# Fitting a nanobody to the YtrA repressor

The surface we are looking at is mostly helical, with a short loop along one side. It offers a binder several acidic side chains, an arginine and some exposed backbone. It belongs to YtrA, an HTH-type transcriptional repressor from Clostridia, and our binder is a nanobody.

Here is the target: MIYDEWVFHDVEHIYLQLIKKIRCAIYSGQLSAGEKIPSVREMAKILHINPNTVMRAYKIVSNDKLIVSYRNGQYSVTTDEQYIAKSERILQRYFVVLTSIICLH

And here is the starting nanobody: EVQLVESGGGLVEAGGSLRLSCVASGLTSTILSMAWFRQVPGQEREFVSHIRVIKDKTYYADSVKGRFTISRDNAKNAMYLQMNELKPDDTAVYYCAAGLFGGGLRIEPEDYVFWGQGTQVTVSS

Modelled complex:
């Protein structure tokens, strides 16, 4: 699982780091359009972090329309492949994003 | 820095086949997507085909679907375009392109950072 390689540091809030890791996995193609991702509880167990931290990160990424929540508590990457490419281009133009090195390795 | 070099273009009769190659050199580990575009003089570059480095998922323009096949050889840092059942309308300069990200549907020239010099494909009737 790609999540086994995810590590967190102390200089930034964990939920912000998790948001960046999820975006990076989507934009790199490690997570495909429509691919299921772990539930909040499952992800918290995998990463050894507080479920509330995962829930906060998932809410933000879902509000950005990169992941979709289902009423059974499951999440997936959006199926809108054109949106994935478009949102990455907008992010690069609008903000300084230092994700390319992390995403490529 | 990444350099892309295309080869395999040429003159072929309608109905024939060609195989284009694109060899990448330099910091090739930074590449997560590759694509072929084509251009006729006086027109904008047209998307032909795209391949993701991760999972090797492919996508084709409707005009070439079923006739063209994109593939990669990771060991050689190479990408190929097998072009079958060629038509005069396929005549163009074909460009190899590479990008830093592979997620989503990457069909715009702006999705790609590195470009080759182009190779001419001419299909006679």
């Amino acid at each position: 699982m790609i999540y086994d390689e995810w590590v967190f540091h102390d200089v930034e809030h964990i939920y912000l780091q998790l948001i960046k890791k999820i975006r990076c996995a989507i934009y790199s193609g490690q997570l495909s359009a429509g691919e299921k991702i772990p539930s909040v509880r499952e992800m918290a167990k995998i990463l050894h972090i507080n479920p509330n931290t995962v829930m906060r990160a998932y809410k933000i990424v879902s509000n950005d329309k990169l992941i979709v929540s289902y009423r059974n508590g499951q999440y997936s990457v959006t199926t809108d492949e054109q949106y994935i490419a478009k949102s990455e281009r907008i992010l690069q133009r609008y903000f300084v994003v230092l994700t390319s090195i992390i995403c490529l390795h | 820095e990444v350099q892309l070099v295309e080869s395999g273009g040429g003159l072929v009769e309608a109905g024939g086949s060609l195989r284009l190659s694109c060899v990448a050199s330099g910091l090739t580990s930074t590449i997560l997507s590759m694509a072929w575009f084509r251009q006729v003089p006086g027109q904008e570059r047209e998307f032909v085909s795209h391949i993701r480095v991760i999972k090797d998922k492919t996508y084709y323009a409707d005009s070439v679907k079923g006739r063209f096949t994109i593939s990669r050889d990771n060991a050689k840092n190479a990408m190929y375009l097998q072009m079958n059942e060629l038509k005069p309308d396929d005549t163009a300069v074909y460009y190899c392109a590479a990008g830093l990200f592979g997620g989503g549907l990457r069909i715009e020239p702006e999705d790609y950072v590195f470009w080759g010099q182009g190779t001419q494909v001419t299909v006679s009737s």

Every structure and outcome here is a computer prediction, based on how a model rates the interface, and none is measured. Numbering runs sequentially along each chain, without an antibody scheme.

At the start, the binder's CDR2 loop pairs R52 and K57 with target E81, and K55 with target E35. CDR1 touches target S28, while CDR3 lies across target Y27 and the helix carrying E81, E88 and R89. We compare each candidate with the working design, the best one so far.

## 1. Positions 103 and 104

We begin in CDR3, with G to S at position 103 and G to W at position 104. The pair is predicted to be very harmful. Binder G103 makes a backbone hydrogen bond with target Y27, and G104 grazes the target helix. With side chains added, the model finds no reliable placement for the nanobody, perhaps for lack of room.

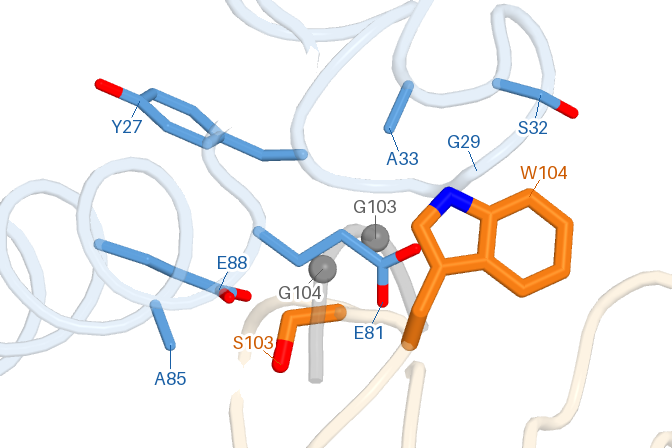
G to S at 103 and G to W at 104 near target Y27, E81 and E88, with old side chains gray, new ones orange and target residues blue. In every panel, a dashed line is a polar contact in that particular model; some don't hold up in repeat predictions, and the text doesn't count them.

## 2. Positions 54 and 106

Next come I to H at position 54, in CDR2, and R to G at position 106, in CDR3. They bring a predicted gain and enter the working design. Histidine rests on target S28, G29 and Q30, as isoleucine does. Glycine gives up a salt bridge to target E88, but the backbones of binder G103 and G104 now bond to that glutamate. Binder F101 also reaches target L91, while K55 loses its bond to target Q30. Removing arginine may let the loop settle, though we cannot credit either mutation alone.

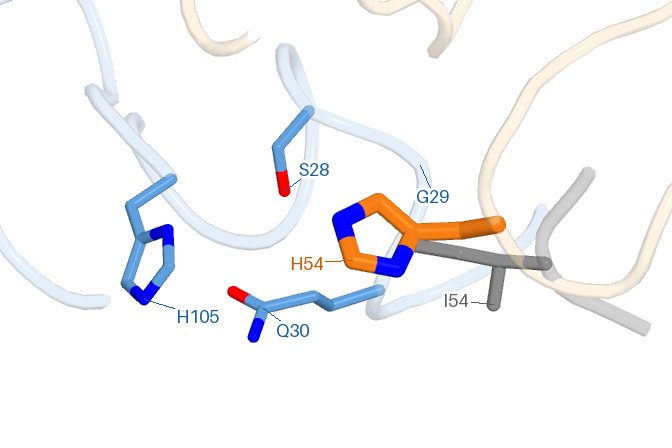
I to H at 54, beside target S28, G29 and Q30.

## 3. Position 30

T to S at position 30 is predicted to be harmless, with no real gain. This CDR1 site holds no lasting target contact with or without threonine's methyl group. We keep threonine.

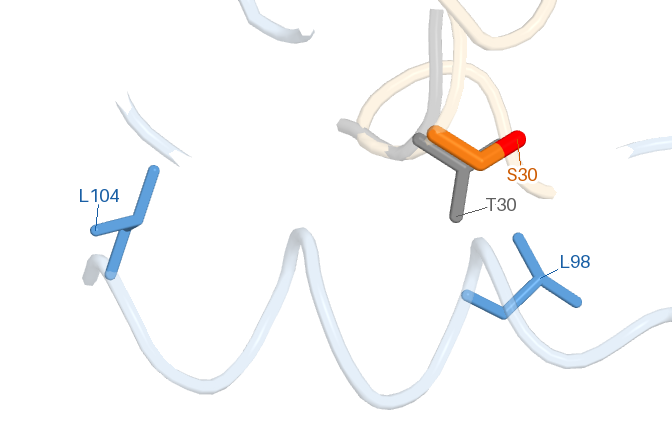
T to S at 30, with target L98 and L104.

## 4. Positions 53 and 113

With V to K at position 53 and V to L at position 113, the candidate ranks worse. Neither residue at 53 engages the target steadily. In CDR3, V113 sits against target Q92, which the longer leucine only brushes. Binder L100 gains contacts with Q92, but E110 loses its bond there and K57 loses its salt bridge to target E81. Either mutation could be responsible.

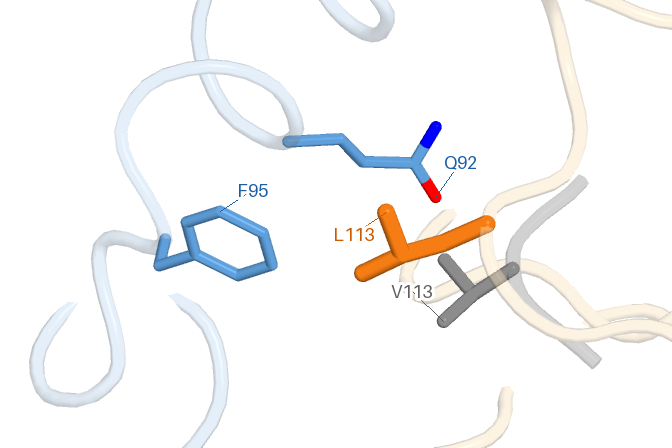
V to L at 113, near target Q92 and F95.

## 5. Position 111

D to N at position 111, in CDR3, is predicted to boost binding, and we carry it forward. Aspartate forms a salt bridge with target R89. Asparagine lies against that arginine, hydrogen bonds to it and also bonds to the backbone of target A85. An amide can donate a hydrogen bond where a carboxylate cannot, which plausibly outweighs the lost charge.

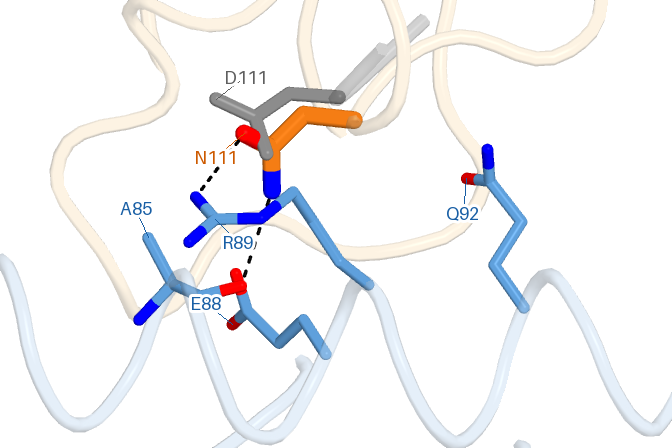
D to N at 111, among target A85, E88, R89 and Q92.

## 6. Positions 100 and 103

L to F at position 100 with G to R at position 103 is strongly disfavored by the calculation. Binder L100 has no steady partner, whereas the G103 backbone bonds to target Y27 and E88. No dependable complex emerges. Those bonds make the glycine the likelier sensitive spot, although this pair cannot prove it.

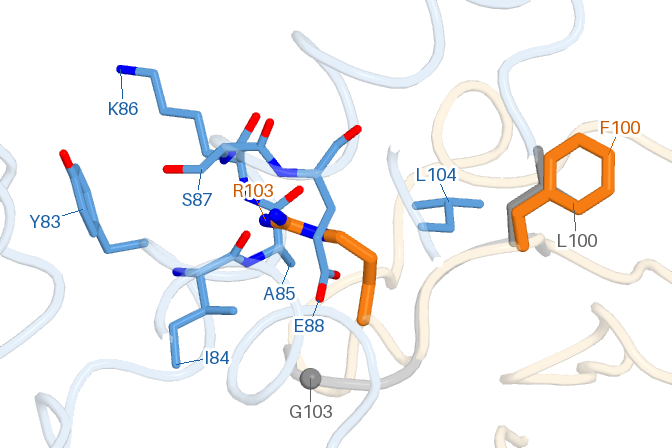
L to F at 100 and G to R at 103, overlaid on the earlier design's pose near target I84, A85 and E88.

## 7. Positions 32 and 102

Now take L to S at position 32 and G to F at position 102: a large predicted loss. In CDR1, L32 leans on target S28, and in CDR3, G102 pairs backbones with target Y27. The candidate has no trustworthy pose, which could reflect lost packing, added bulk or both.

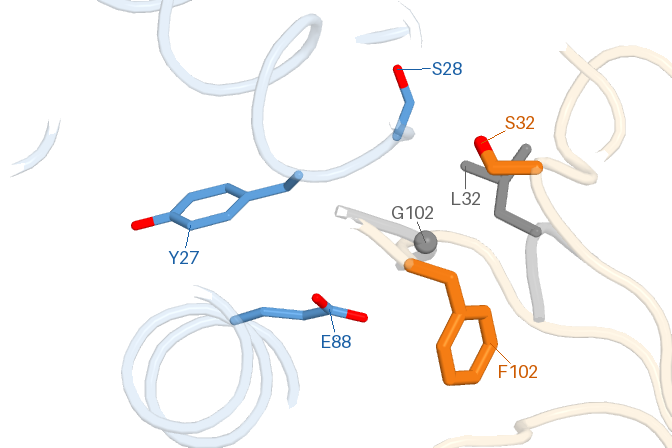
L to S at 32 and G to F at 102, by target Y27, S28 and E88.

## 8. Position 104

G to R at position 104, on its own, is predicted to diminish binding sharply. The glycine backbone bonds to target E88. Arginine might seem suited to this acidic neighborhood, yet the model can no longer place the binder with confidence. The loop probably needs glycine's small size or its unusual backbone freedom.

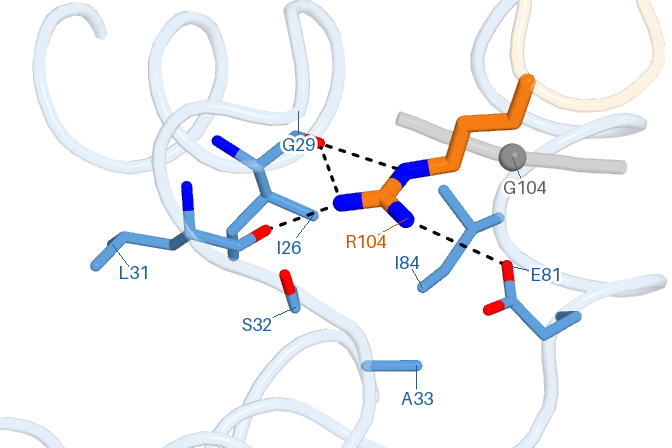
G to R at 104, near target I26, G29, E81 and I84.

## 9. Positions 105 and 111

This candidate carries L to I at position 105 and N to D at position 111, and it ranks far worse. Binder L105 rests on target E81 and bonds to its backbone, while N111 holds target A85 and R89. The new binding mode is uncertain. Aspartate undoes an earlier gain, and isoleucine, branching close to the backbone, may add strain.

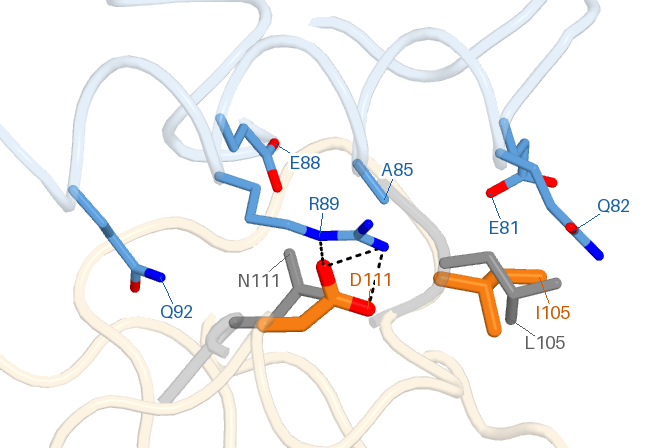
L to I at 105 and N to D at 111, along target E81, A85 and R89.

## 10. Positions 102 and 113

G to S at position 102 and V to I at position 113 give a large predicted loss. The original residues meet target Y27 and Q92 respectively, and their replacements yield no convincing pose. Both additions are small, so at least one site appears to have little tolerance.

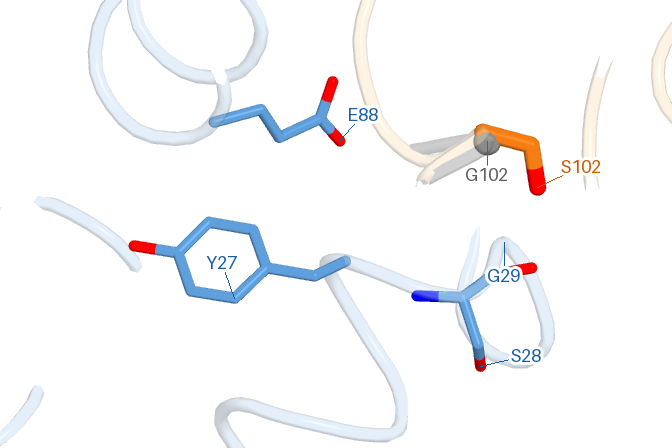
G to S at 102, beside target Y27, S28, G29 and E88.

## 11. Position 29

S to T at position 29 leaves predicted binding about the same. Neither side chain at this CDR1 site keeps in touch with the target, so the extra methyl group presumably matters little. Serine stays.

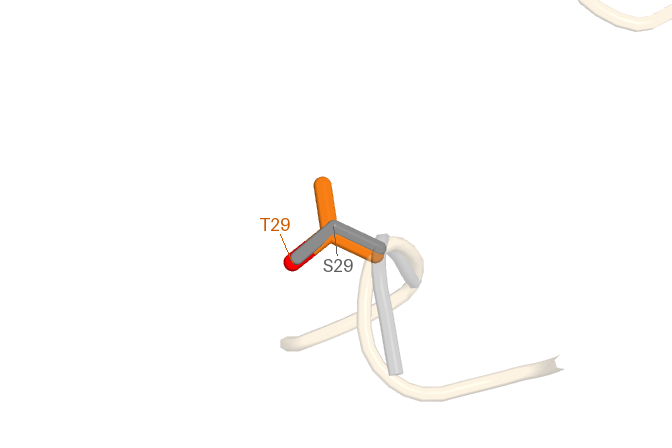
S to T at 29, with no target residue close enough to draw.

## 12. Positions 55 and 111

K to R at position 55 plus N to K at position 111 is predicted to be very harmful. Arginine keeps lysine's links to target S32 and E35 and adds a bond to the Q30 backbone. At 111, lysine trades asparagine's hold on target A85 and R89 for a salt bridge with E88. Binder E108 and V113 also lose their packing, so the damage seems to lie in CDR3.

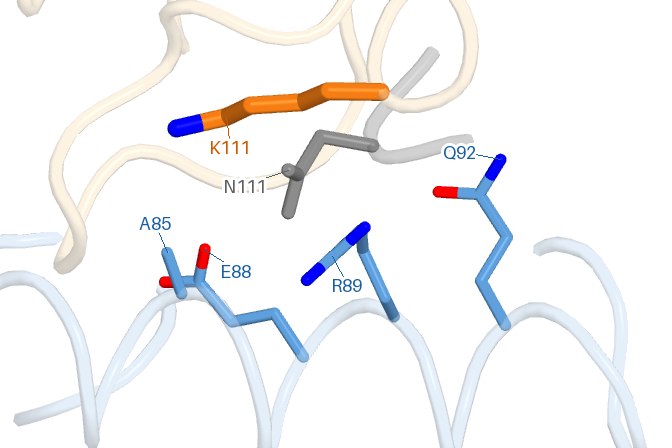
N to K at 111, among target A85, E88, R89 and Q92.

## 13. Positions 102 and 111

With G to A at position 102 and N to D at position 111, the candidate ranks far worse. The working design ties these sites to target Y27, A85 and R89, but here no reliable arrangement appears. We already expect a cost from aspartate, so we can only suspect that alanine's methyl group is also unwelcome.

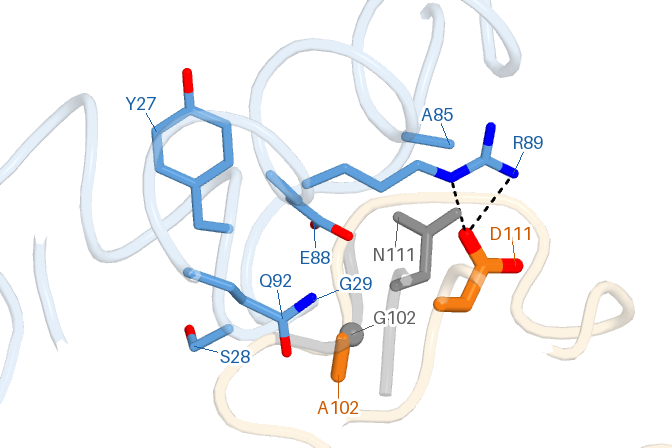
G to A at 102 and N to D at 111, with target Y27, A85 and R89.

## 14. Position 104

G to Y at position 104 is heavily disfavored by the calculation. Where glycine bonds through its backbone to target E88, tyrosine leaves the pose unresolved. An aromatic ring fares like a positive charge here, which points to size or loop geometry as the constraint.

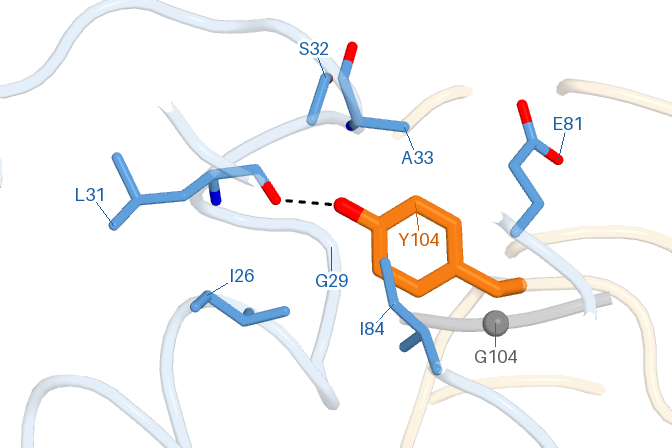
G to Y at 104, near target I26, G29, E81 and I84.

## 15. Positions 105 and 106

L to M at position 105 and G to K at position 106 are predicted to diminish binding greatly. Methionine preserves leucine's contacts with target E81. Lysine replaces a glancing touch on target A85 with a salt bridge to E88. Meanwhile binder N111 loses its bond to target A85, and binder E108 comes off target R89. Once again, a new charge pair with E88 seems poor compensation for contacts lost nearby.

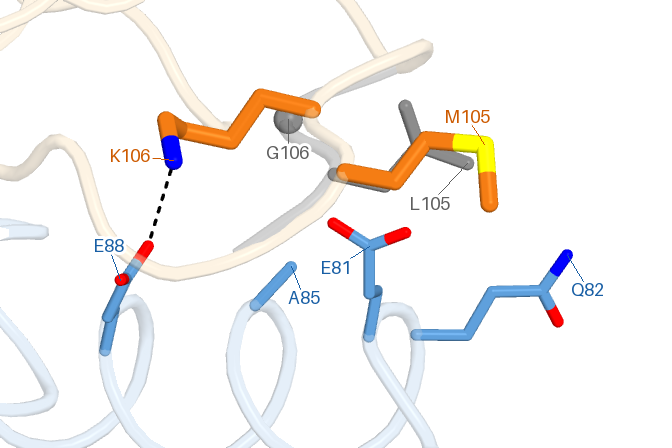
L to M at 105 and G to K at 106, along target E81, A85 and E88.

## 16. Positions 108 and 112

From E to S at position 108 and Y to P at position 112 comes a large predicted loss. Binder E108 lies against target R89, and Y112 skims target Q92. The candidate cannot be placed reliably. Serine may be too short to reach, and proline may distort CDR3 by restricting its backbone.

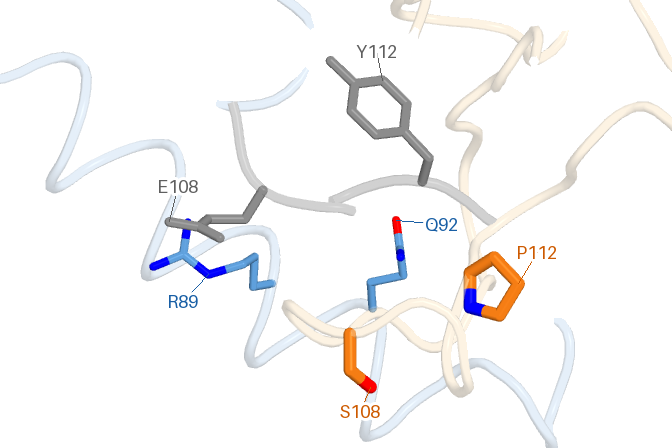
E to S at 108 and Y to P at 112, overlaid on the earlier design's pose near target R89 and Q92.

## 17. Positions 53 and 54

In CDR2, V to I at position 53 and H to V at position 54 are favored by the calculation, and both join the working design. Position 53 still has no steady target partner, and valine covers target G29 and Q30 just as histidine does. The contacts do not explain this gain.

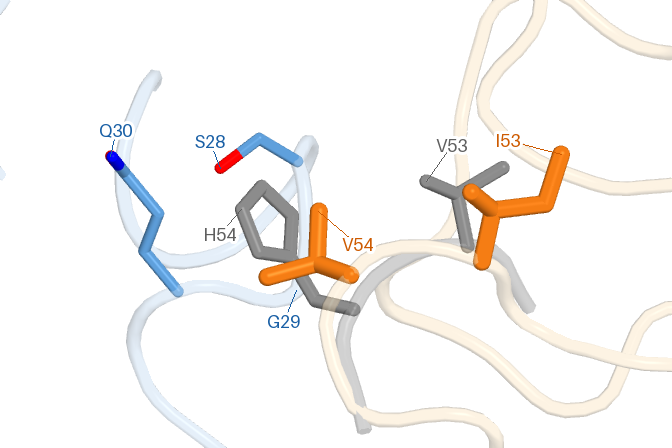
V to I at 53 and H to V at 54, by target S28, G29 and Q30.

## 18. Positions 32 and 103

L to N at position 32 with G to R at position 103 ranks far worse. Leucine supplies packing against target S28, and glycine supplies backbone bonds to target Y27 and E88. Without them there is no credible pose. Candidate 6 shares this arginine, which suggests a cause without isolating it.

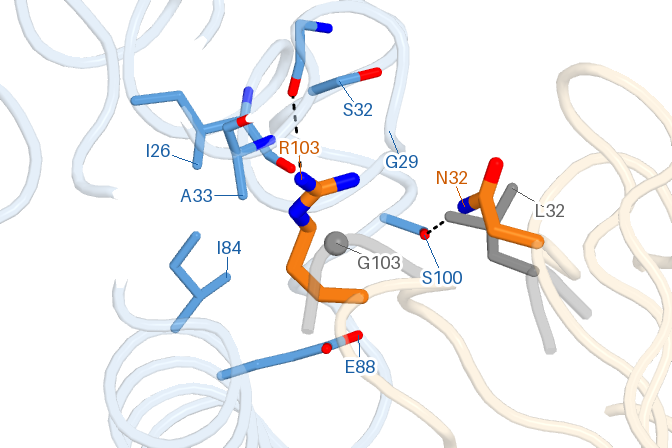
L to N at 32 and G to R at 103, near target I26, G29, I84 and E88.

## 19. Position 54

V to I at position 54 is predicted to be harmless but no real help, so valine stays. Both branched side chains rest on target G29 and Q30, and the extra carbon finds no new partner.

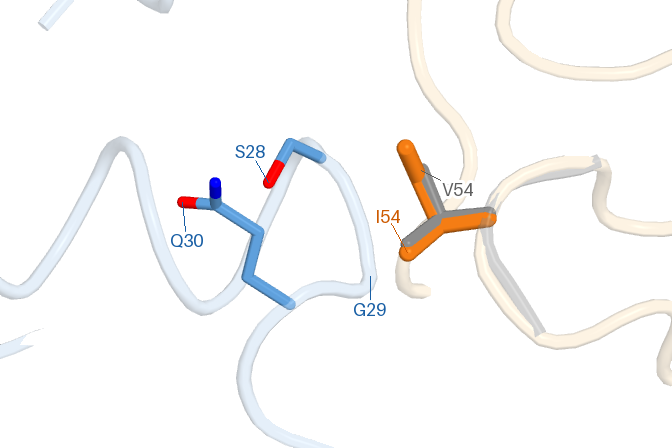
V to I at 54, beside target S28, G29 and Q30.

## What this target asks of a binder

The best design overall is candidate 17, which ranks far better than the start and has a confidently predicted interface. It differs by V to I at position 53, I to V at position 54, R to G at position 106 and D to N at position 111.

Here is its sequence: EVQLVESGGGLVEAGGSLRLSCVASGLTSTILSMAWFRQVPGQEREFVSHIRIVKDKTYYADSVKGRFTISRDNAKNAMYLQMNELKPDDTAVYYCAAGLFGGGLGIEPENYVFWGQGTQVTVSS

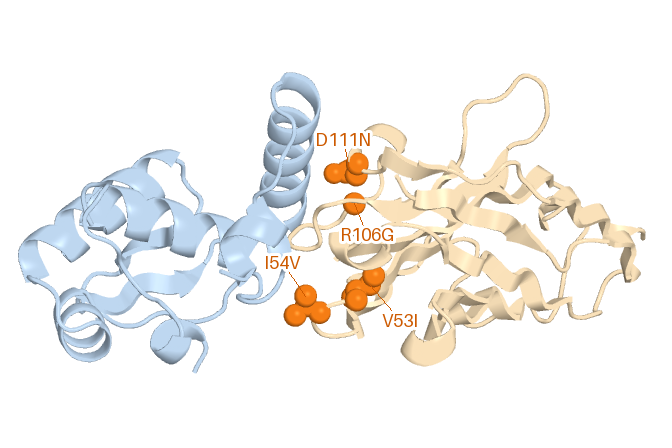
The whole final complex, with the target pale blue, the binder pale orange and side chains that differ from the start as orange spheres.

Above all, the predictions favor glycines at binder positions 102 to 104, whose backbone bonds to target Y27 and E88. The evidence is direct at 104, whereas 102 and 103 change only alongside other mutations. Hydrophobic residues flank this stretch: F101 against target Y27, E88, L91 and Q92, and L105 against target E81. Further along, the calculation prefers a neutral amide at 111, bridging target A85 and R89, with binder E108, E110 and V113 covering target R89 and Q92.

In CDR2, the favored design keeps positive R52, K55 and K57 opposite target E81 and E35, and valine or isoleucine serves about equally at 54. In CDR1, it keeps L32 on target S28, while conservative swaps at 29 and 30 make little difference.

The predictions argue against adding side chains to the three glycines, and against reaching for target E88 with a positive residue at 106 or 111, although those mutations also come in pairs. They favor meeting that glutamate with the binder's backbone.